# Fitting a Two-Helix Minibinder to a Bacterial ATPase

A surface that mixes oily side chains with charges and backbone groups poses an awkward chemical problem. Covering the oily parts is usually favourable, but every polar group that loses its water needs a new partner. Our site, on a bacterial ATPase, is just such a mixture, spread across strands, loops and helices.

Target sequence: MNKETLKYIIQNFHEKGIPFLYERKLKLPLKTKKVIAVIGIRRSGKTYLLFQTIKELMANNVPMDRIIYINFEDDRLFPVQLQSMDHILNAYYEIYPENLTAPKYIFLDEIQHIKNWEKYVRRILDTENITIYITGSSSALITQKISTALRGRVIHYEVFPLSFQEILQIKTFR

The binder has 63 residues, arranged as two helices joined by a loop.

Starting design: MSEEEMLRLIEKLERIQYARNREIVRVAREFGNEESLENAEKSKEEISEFFADAREEVERRFQ

Every structure here is computed, so each effect on binding is a prediction rather than a measurement. Each round tests one substitution on the running best, which changes only when a variant improves on it. Target residues are always labelled as such, and all others belong to the binder.

## The second helix and the target loop

Problem: F50, on the second helix, lies against target F160, P161, L162, S163 and I167. If the starting design acquires F50L, which direction would binding move?

Solution: Sharply upward, the prediction says, and F50L is carried forward. Leucine touches target P161 and I167, while M6 loses contact with target F164 and L13 with target I167. Fewer contacts do not explain a gain, but the smaller, more flexible side chain may fit where the ring is cramped.

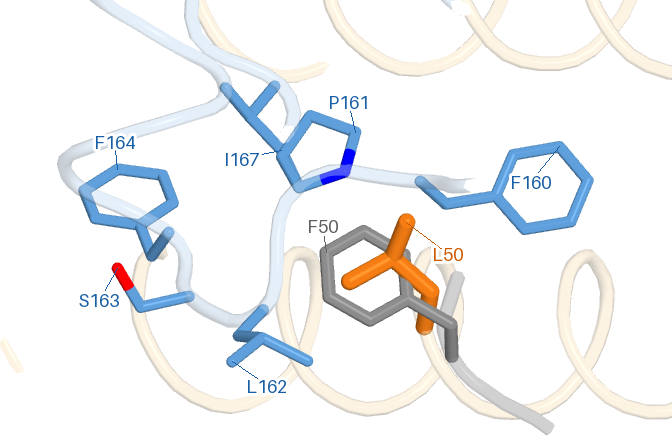
F50L beside target F160 through F164 and I167, with the old side chain gray, the new one orange and target residues blue. Each close-up shows one of several predicted models, with close polar atoms joined by dashes; a bond that most other predictions lack is treated as absent in the text.

## Along the first helix

Problem: K12, on the first helix, has no steady contact with the target. Does K12R weaken binding?

Solution: No, predicted binding looks unaffected, and K12 stays. Arginine finds no lasting partner either, so the swap probably just trades one solvated positive charge for another.

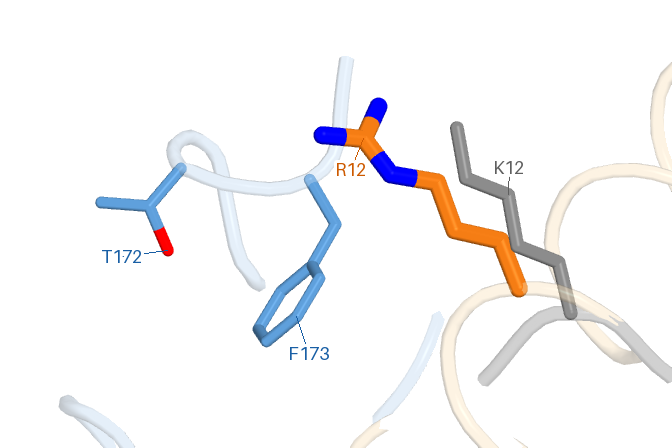
K12R, shown with target T172 and F173.

Problem: Farther along, E23 rests against target I142. Does E23Y favour binding or disfavour it?

Solution: It disfavours binding in the model, so E23 remains. Tyrosine keeps the contact and adds a hydrogen bond to the backbone of target I142. However, I24 loses target H156 and F31 loses target T148. Accommodating the ring may shift the helix at a cost greater than the new bond repays.

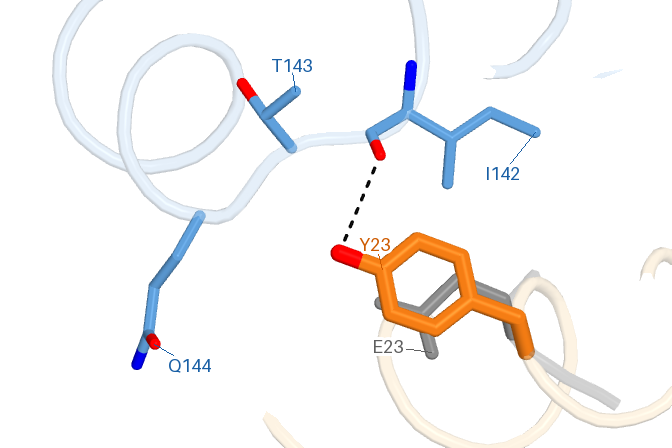
E23Y beside target I142, T143 and Q144.

Problem: N21 forms a hydrogen bond with target E158, an acidic strand residue. If the running best acquires N21D, which way would binding move?

Solution: Steeply downward, by prediction, and the substitution is dropped. The variant cannot be placed reliably on the target. Aspartate has nearly the shape of asparagine, but it replaces a hydrogen-bond donor with a negative charge, which probably repels the target's carboxylate.

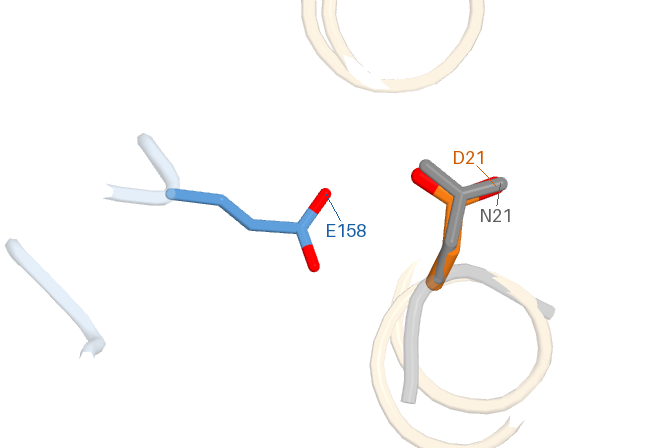
N21D, shown with target E158.

Problem: One helical turn earlier, Q17 touches target F160. Does Q17F weaken binding?

Solution: No, computed binding is about the same, and Q17 is retained. Phenylalanine reaches target I41 and P161 as well as target F160. The contacts alone do not explain why this wider hydrophobic footprint brings no clear benefit.

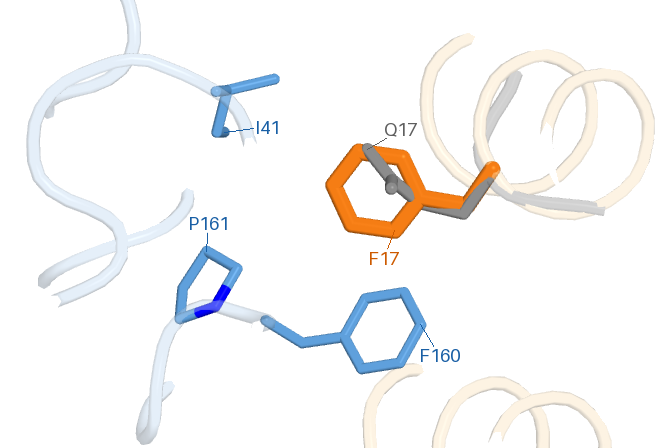
Q17F among target I41, F160 and P161.

## Facing the target strand

Problem: S43, on the second helix, hydrogen-bonds to target E158 and sits against both it and target F160. Does S43V favour binding or disfavour it?

Solution: It strongly disfavours predicted binding, so serine stays. Valine touches the same residues but has no hydroxyl for the hydrogen bond. It likely shields the target's carboxylate from water while offering nothing polar in return, and an added contact between L50 and target F160 does not compensate.

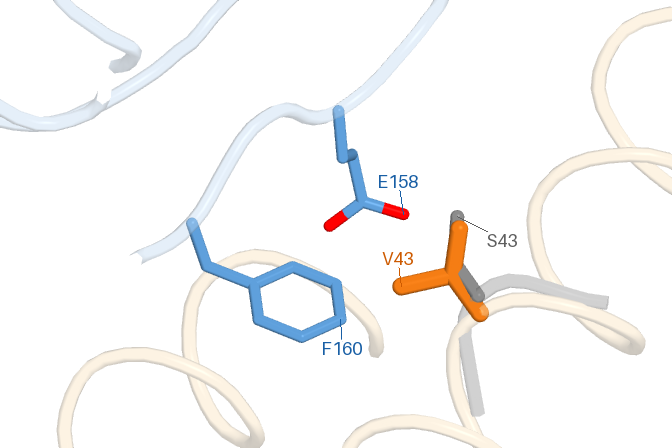
S43V next to target E158 and F160.

Problem: N39 hydrogen-bonds to the backbone of target H156 and leans on target Y157. Supposing the running best acquires N39S, where would binding go?

Solution: Downward, according to the model, and N39 is kept. Serine preserves both interactions, yet hydrogen bonds vanish between S36 and the target H156 side chain, and between S43 and target E158. Perhaps the shorter residue reaches the strand only by pulling its neighbours out of alignment.

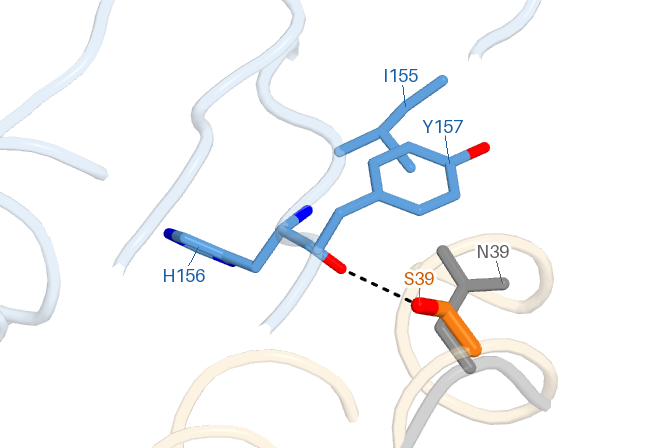
N39S alongside target I155, H156 and Y157.

Problem: S36, near the start of the second helix, hydrogen-bonds to both the backbone and the side chain of target H156. Does S36A weaken binding?

Solution: Yes, the predicted loss is large, and S36 stays. No dependable bound arrangement emerges. Because alanine is simply serine without its hydroxyl, that group probably helps hold the helix in register with the strand.

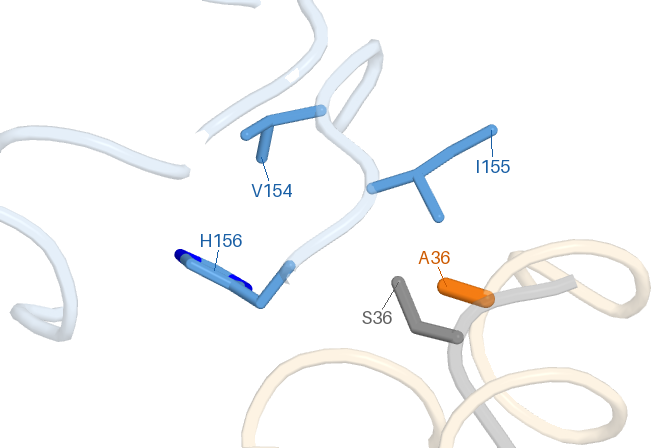
S36A, shown with target V154, I155 and H156.

## The first helix and the connecting loop

Problem: R20, in the middle of the first helix, lies against target S138. Does R20T favour binding or disfavour it?

Solution: It favours binding in the prediction, and R20T joins F50L in the running best. Threonine touches target S138 and E158. Farther away, L9 gains contact with target I167 and L168, and L13 with target I167. Removing the long arginine may let the helix settle closer to this hydrophobic patch.

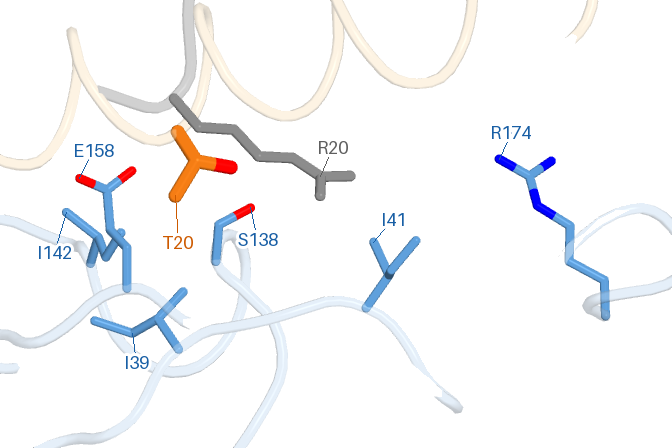
R20T with surrounding target residues, including I39, S138, I142 and E158.

Problem: N33, in the binder's loop, hydrogen-bonds to the backbone of target V154. If the running best takes on N33L, which direction would binding move?

Solution: Upward, the model suggests, and N33L is carried forward too. Leucine gives up the hydrogen bond and nestles against target G152. Glycine leaves room for a neighbour's side chain, and filling that space may be worth more than a bond for which water can compete.

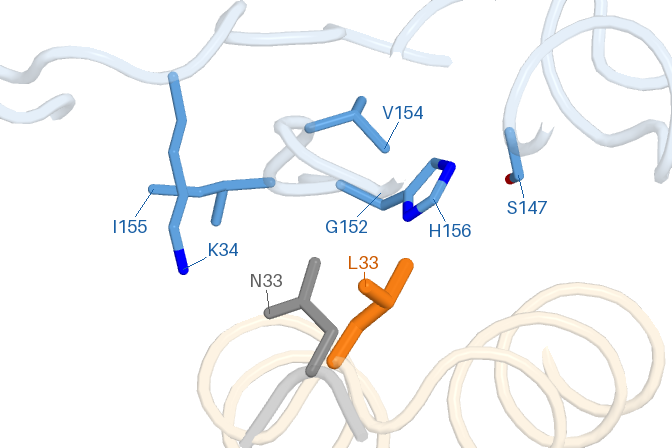
N33L near target K34, S147, G152 and V154 through H156.

Problem: N21 sits against target E158 and hydrogen-bonds to it. Does N21R weaken binding?

Solution: Yes, it is predicted to, so asparagine remains. Opposite charges might suggest a salt bridge, but arginine only grazes target E158. S43 also loses its close packing with that residue, although L13 gains target I170. Arginine is probably too long to aim its charged end at so near a partner.

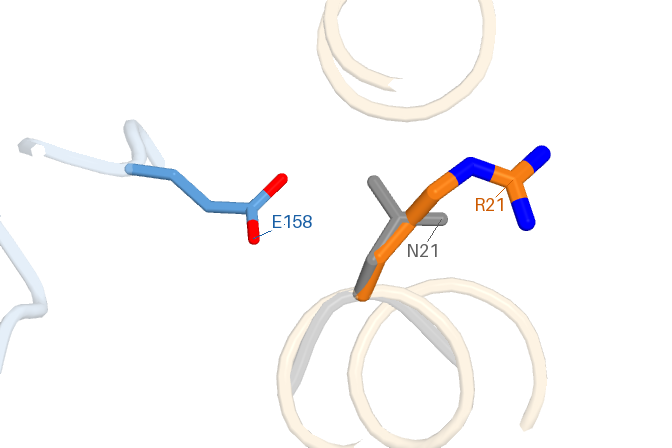
N21R, shown with target E158.

## Either side of the loop

Problem: E38, on the second helix, makes no persistent contact with the target. Does E38R favour binding or disfavour it?

Solution: Neither, it seems from the prediction, and E38 stays. Arginine also lacks a steady partner, which may be why reversing the charge is tolerated. Distant contacts shuffle without clear effect: L13 gains target I170 and F173, I16 gains target F173, and M6 loses target F164.

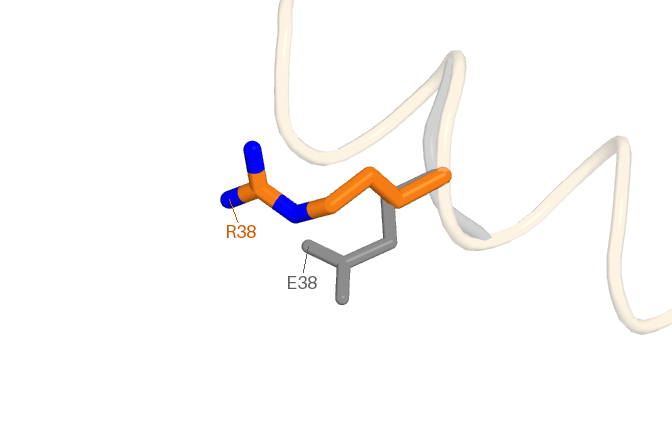
E38R, with no target residue close enough to be drawn.

Problem: E30, near the end of the first helix, touches target Q144 and hydrogen-bonds to it. Were the running best to acquire E30R, where would binding move?

Solution: Probably nowhere; the prediction stays flat and E30 is kept. Arginine makes the same kinds of contact, while L13 picks up target I170. Glutamine can both donate and accept hydrogen bonds, so it plausibly suits a partner of either charge.

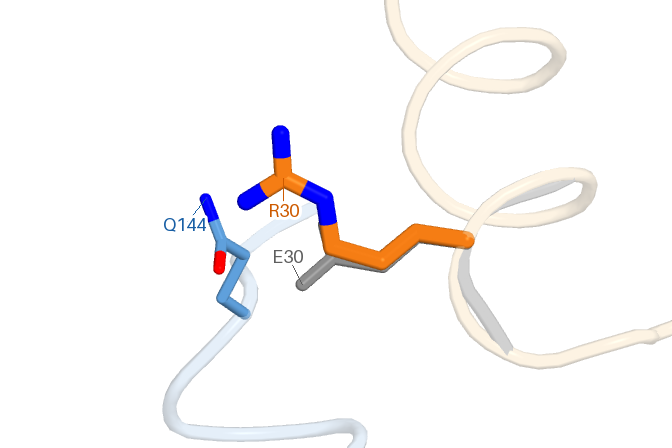
E30R beside target Q144.

Problem: E35, just past the loop, forms a salt bridge with target K34 and lies against target I155. Does E35G weaken binding?

Solution: Yes, severely in the model, and it is discarded. The variant's position on the target becomes uncertain. Glycine removes the charge and the packing surface, and it also tends to loosen helices. Any of these could contribute, and this round cannot separate them.

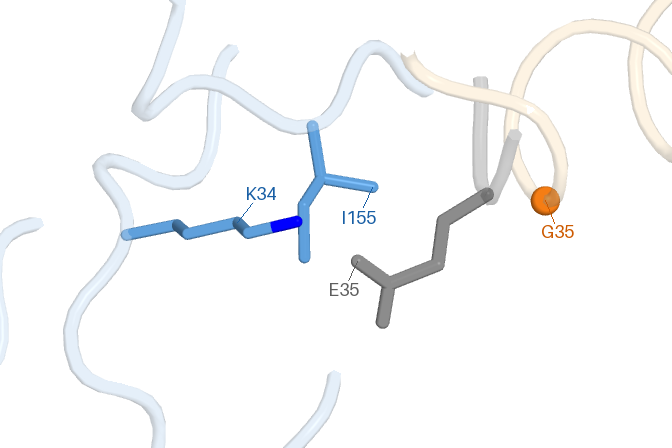
E35G laid onto the earlier design's pose, with target K34 and I155.

## The hydrophobic flanks

Problem: In the running best, L50 contacts target P161, L162, S163 and I167. Does L50W favour binding or disfavour it?

Solution: It disfavours computed binding, so leucine stays. Tryptophan touches target F160, P161, S163 and I167 and hydrogen-bonds to the backbone of target P161. Meanwhile, I10 and A54 lose target F164, and F51 loses target I167. Leucine outperforms both aromatic residues here, which suggests that a bulky ring keeps the helix from seating well.

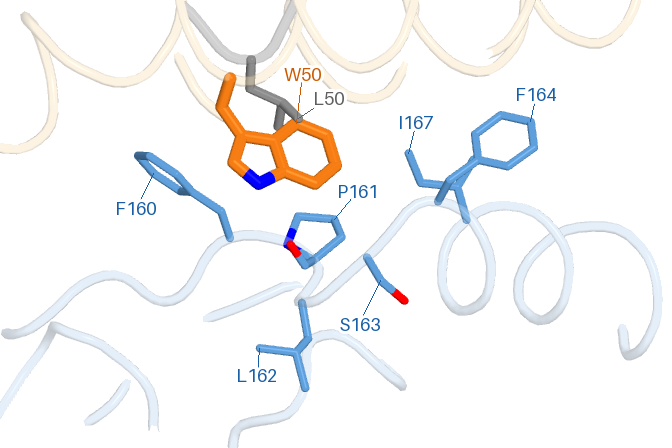
L50W beside target F160 through F164 and I167.

Problem: F31, at the end of the first helix, rests on target Q144, S147 and T148. If the running best acquires F31W, which way would binding go?

Solution: Predicted binding holds roughly level, and F31 remains. Tryptophan keeps target S147 and T148 and reaches target R151 and G152, but neither it nor E30 now packs against target Q144. This spot seems roomy enough for a larger ring, with gains and losses cancelling.

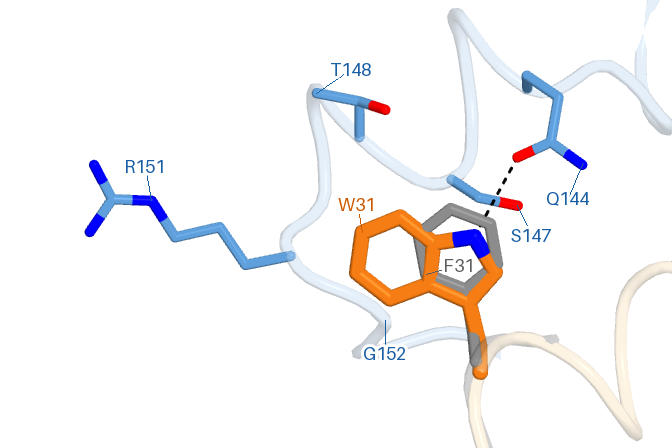
F31W among target Q144, S147, T148, R151 and G152.

Problem: The loop residue L33 sits against target G152. Does L33I weaken binding?

Solution: No, modelled binding looks much the same, so L33 stays. Isoleucine touches target G152 and V154, while packing is lost between M6 and target F164 and between E30 and target Q144. The exact branching of this aliphatic side chain appears to matter little.

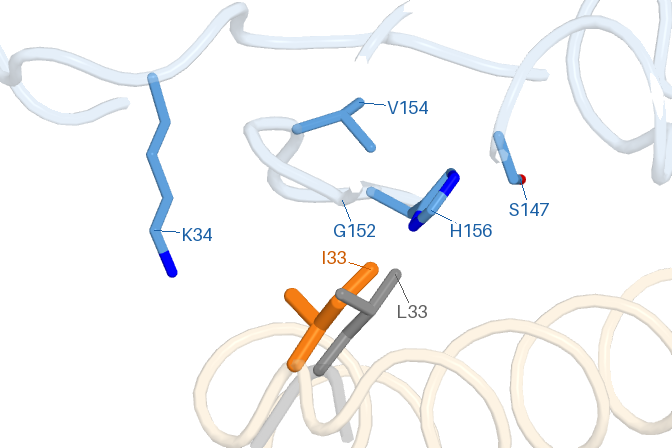
L33I near target K34, S147, G152, V154 and H156.

## The target strand and its neighbouring helix

Problem: A40, on the second helix, only brushes target E158. Does A40V favour binding or disfavour it?

Solution: It heavily disfavours binding in the prediction, and alanine is kept. The model gives no trustworthy placement for the variant, so contacts cannot show why. Valine may crowd the nearby hydrogen bonds or the binder's own core, and it is also less suited to a helix.

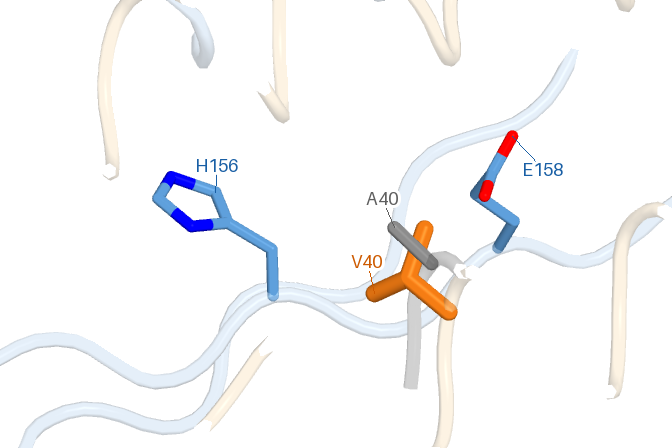
A40V laid onto the earlier design's pose, with target H156 and E158.

Problem: E30 meets target Q144 through packing and a hydrogen bond. Should the running best acquire E30K, which direction would binding move?

Solution: Most likely nowhere, as computed, and E30 stays. Lysine keeps both interactions. As with arginine, the neutral target amide seems indifferent to the sign of its partner's charge.

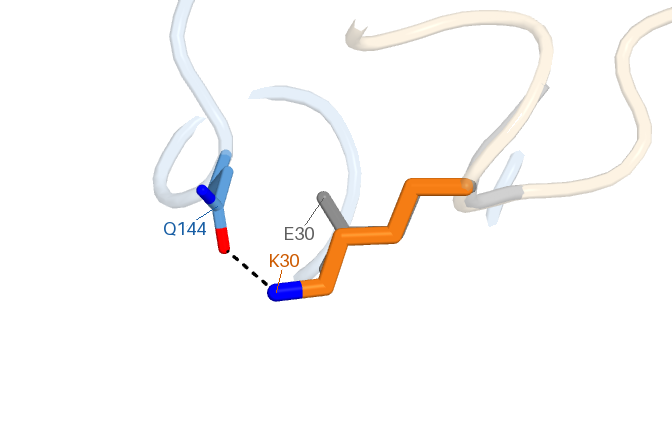
E30K beside target Q144.

## The whole interface

The best design overall is F50L+R20T+N33L. It is predicted to bind far better than the start, and its interface is modelled with confidence.

Final design: MSEEEMLRLIEKLERIQYATNREIVRVAREFGLEESLENAEKSKEEISELFADAREEVERRFQ

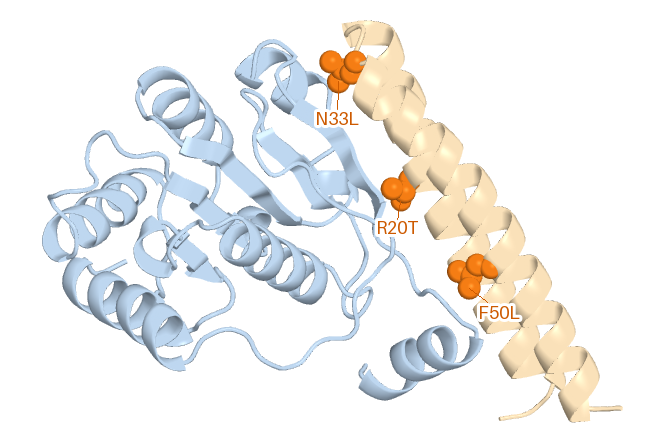
The whole final complex, with the target pale blue, the binder pale orange and the side chains that differ from the start as orange spheres.

At the centre of the site, the predictions favour short, precisely placed polar side chains. N21 and S43 hydrogen-bond to target E158, while S36 and N39 engage target H156. Beside them, position 35 does better with a glutamate facing target K34 than with glycine, and position 40 with alanine than with valine.

Around that centre, the predictions favour moderate size: leucine over an aromatic ring at 50, threonine over arginine at 20, and leucine or isoleucine at 33. In the model, I24 and V27 cover target I142, while L9, I10, L13, F51, A54 and V58 help cover the patch at target F164 and I167, though none of these positions is tested directly. Positions 12, 17, 30, 31 and 38 tolerate the substitutions tried without clear gain.

The predictions argue against stripping the hydroxyl from 36 or 43, shortening 39, or placing either a like charge or a long arginine at 21, opposite target E158. They also discourage large rings at 23 and 50, where a new hydrogen bond comes with lost packing elsewhere. This target appears to want its strand's polar groups satisfied, and the surface on either side covered by side chains that fit without crowding.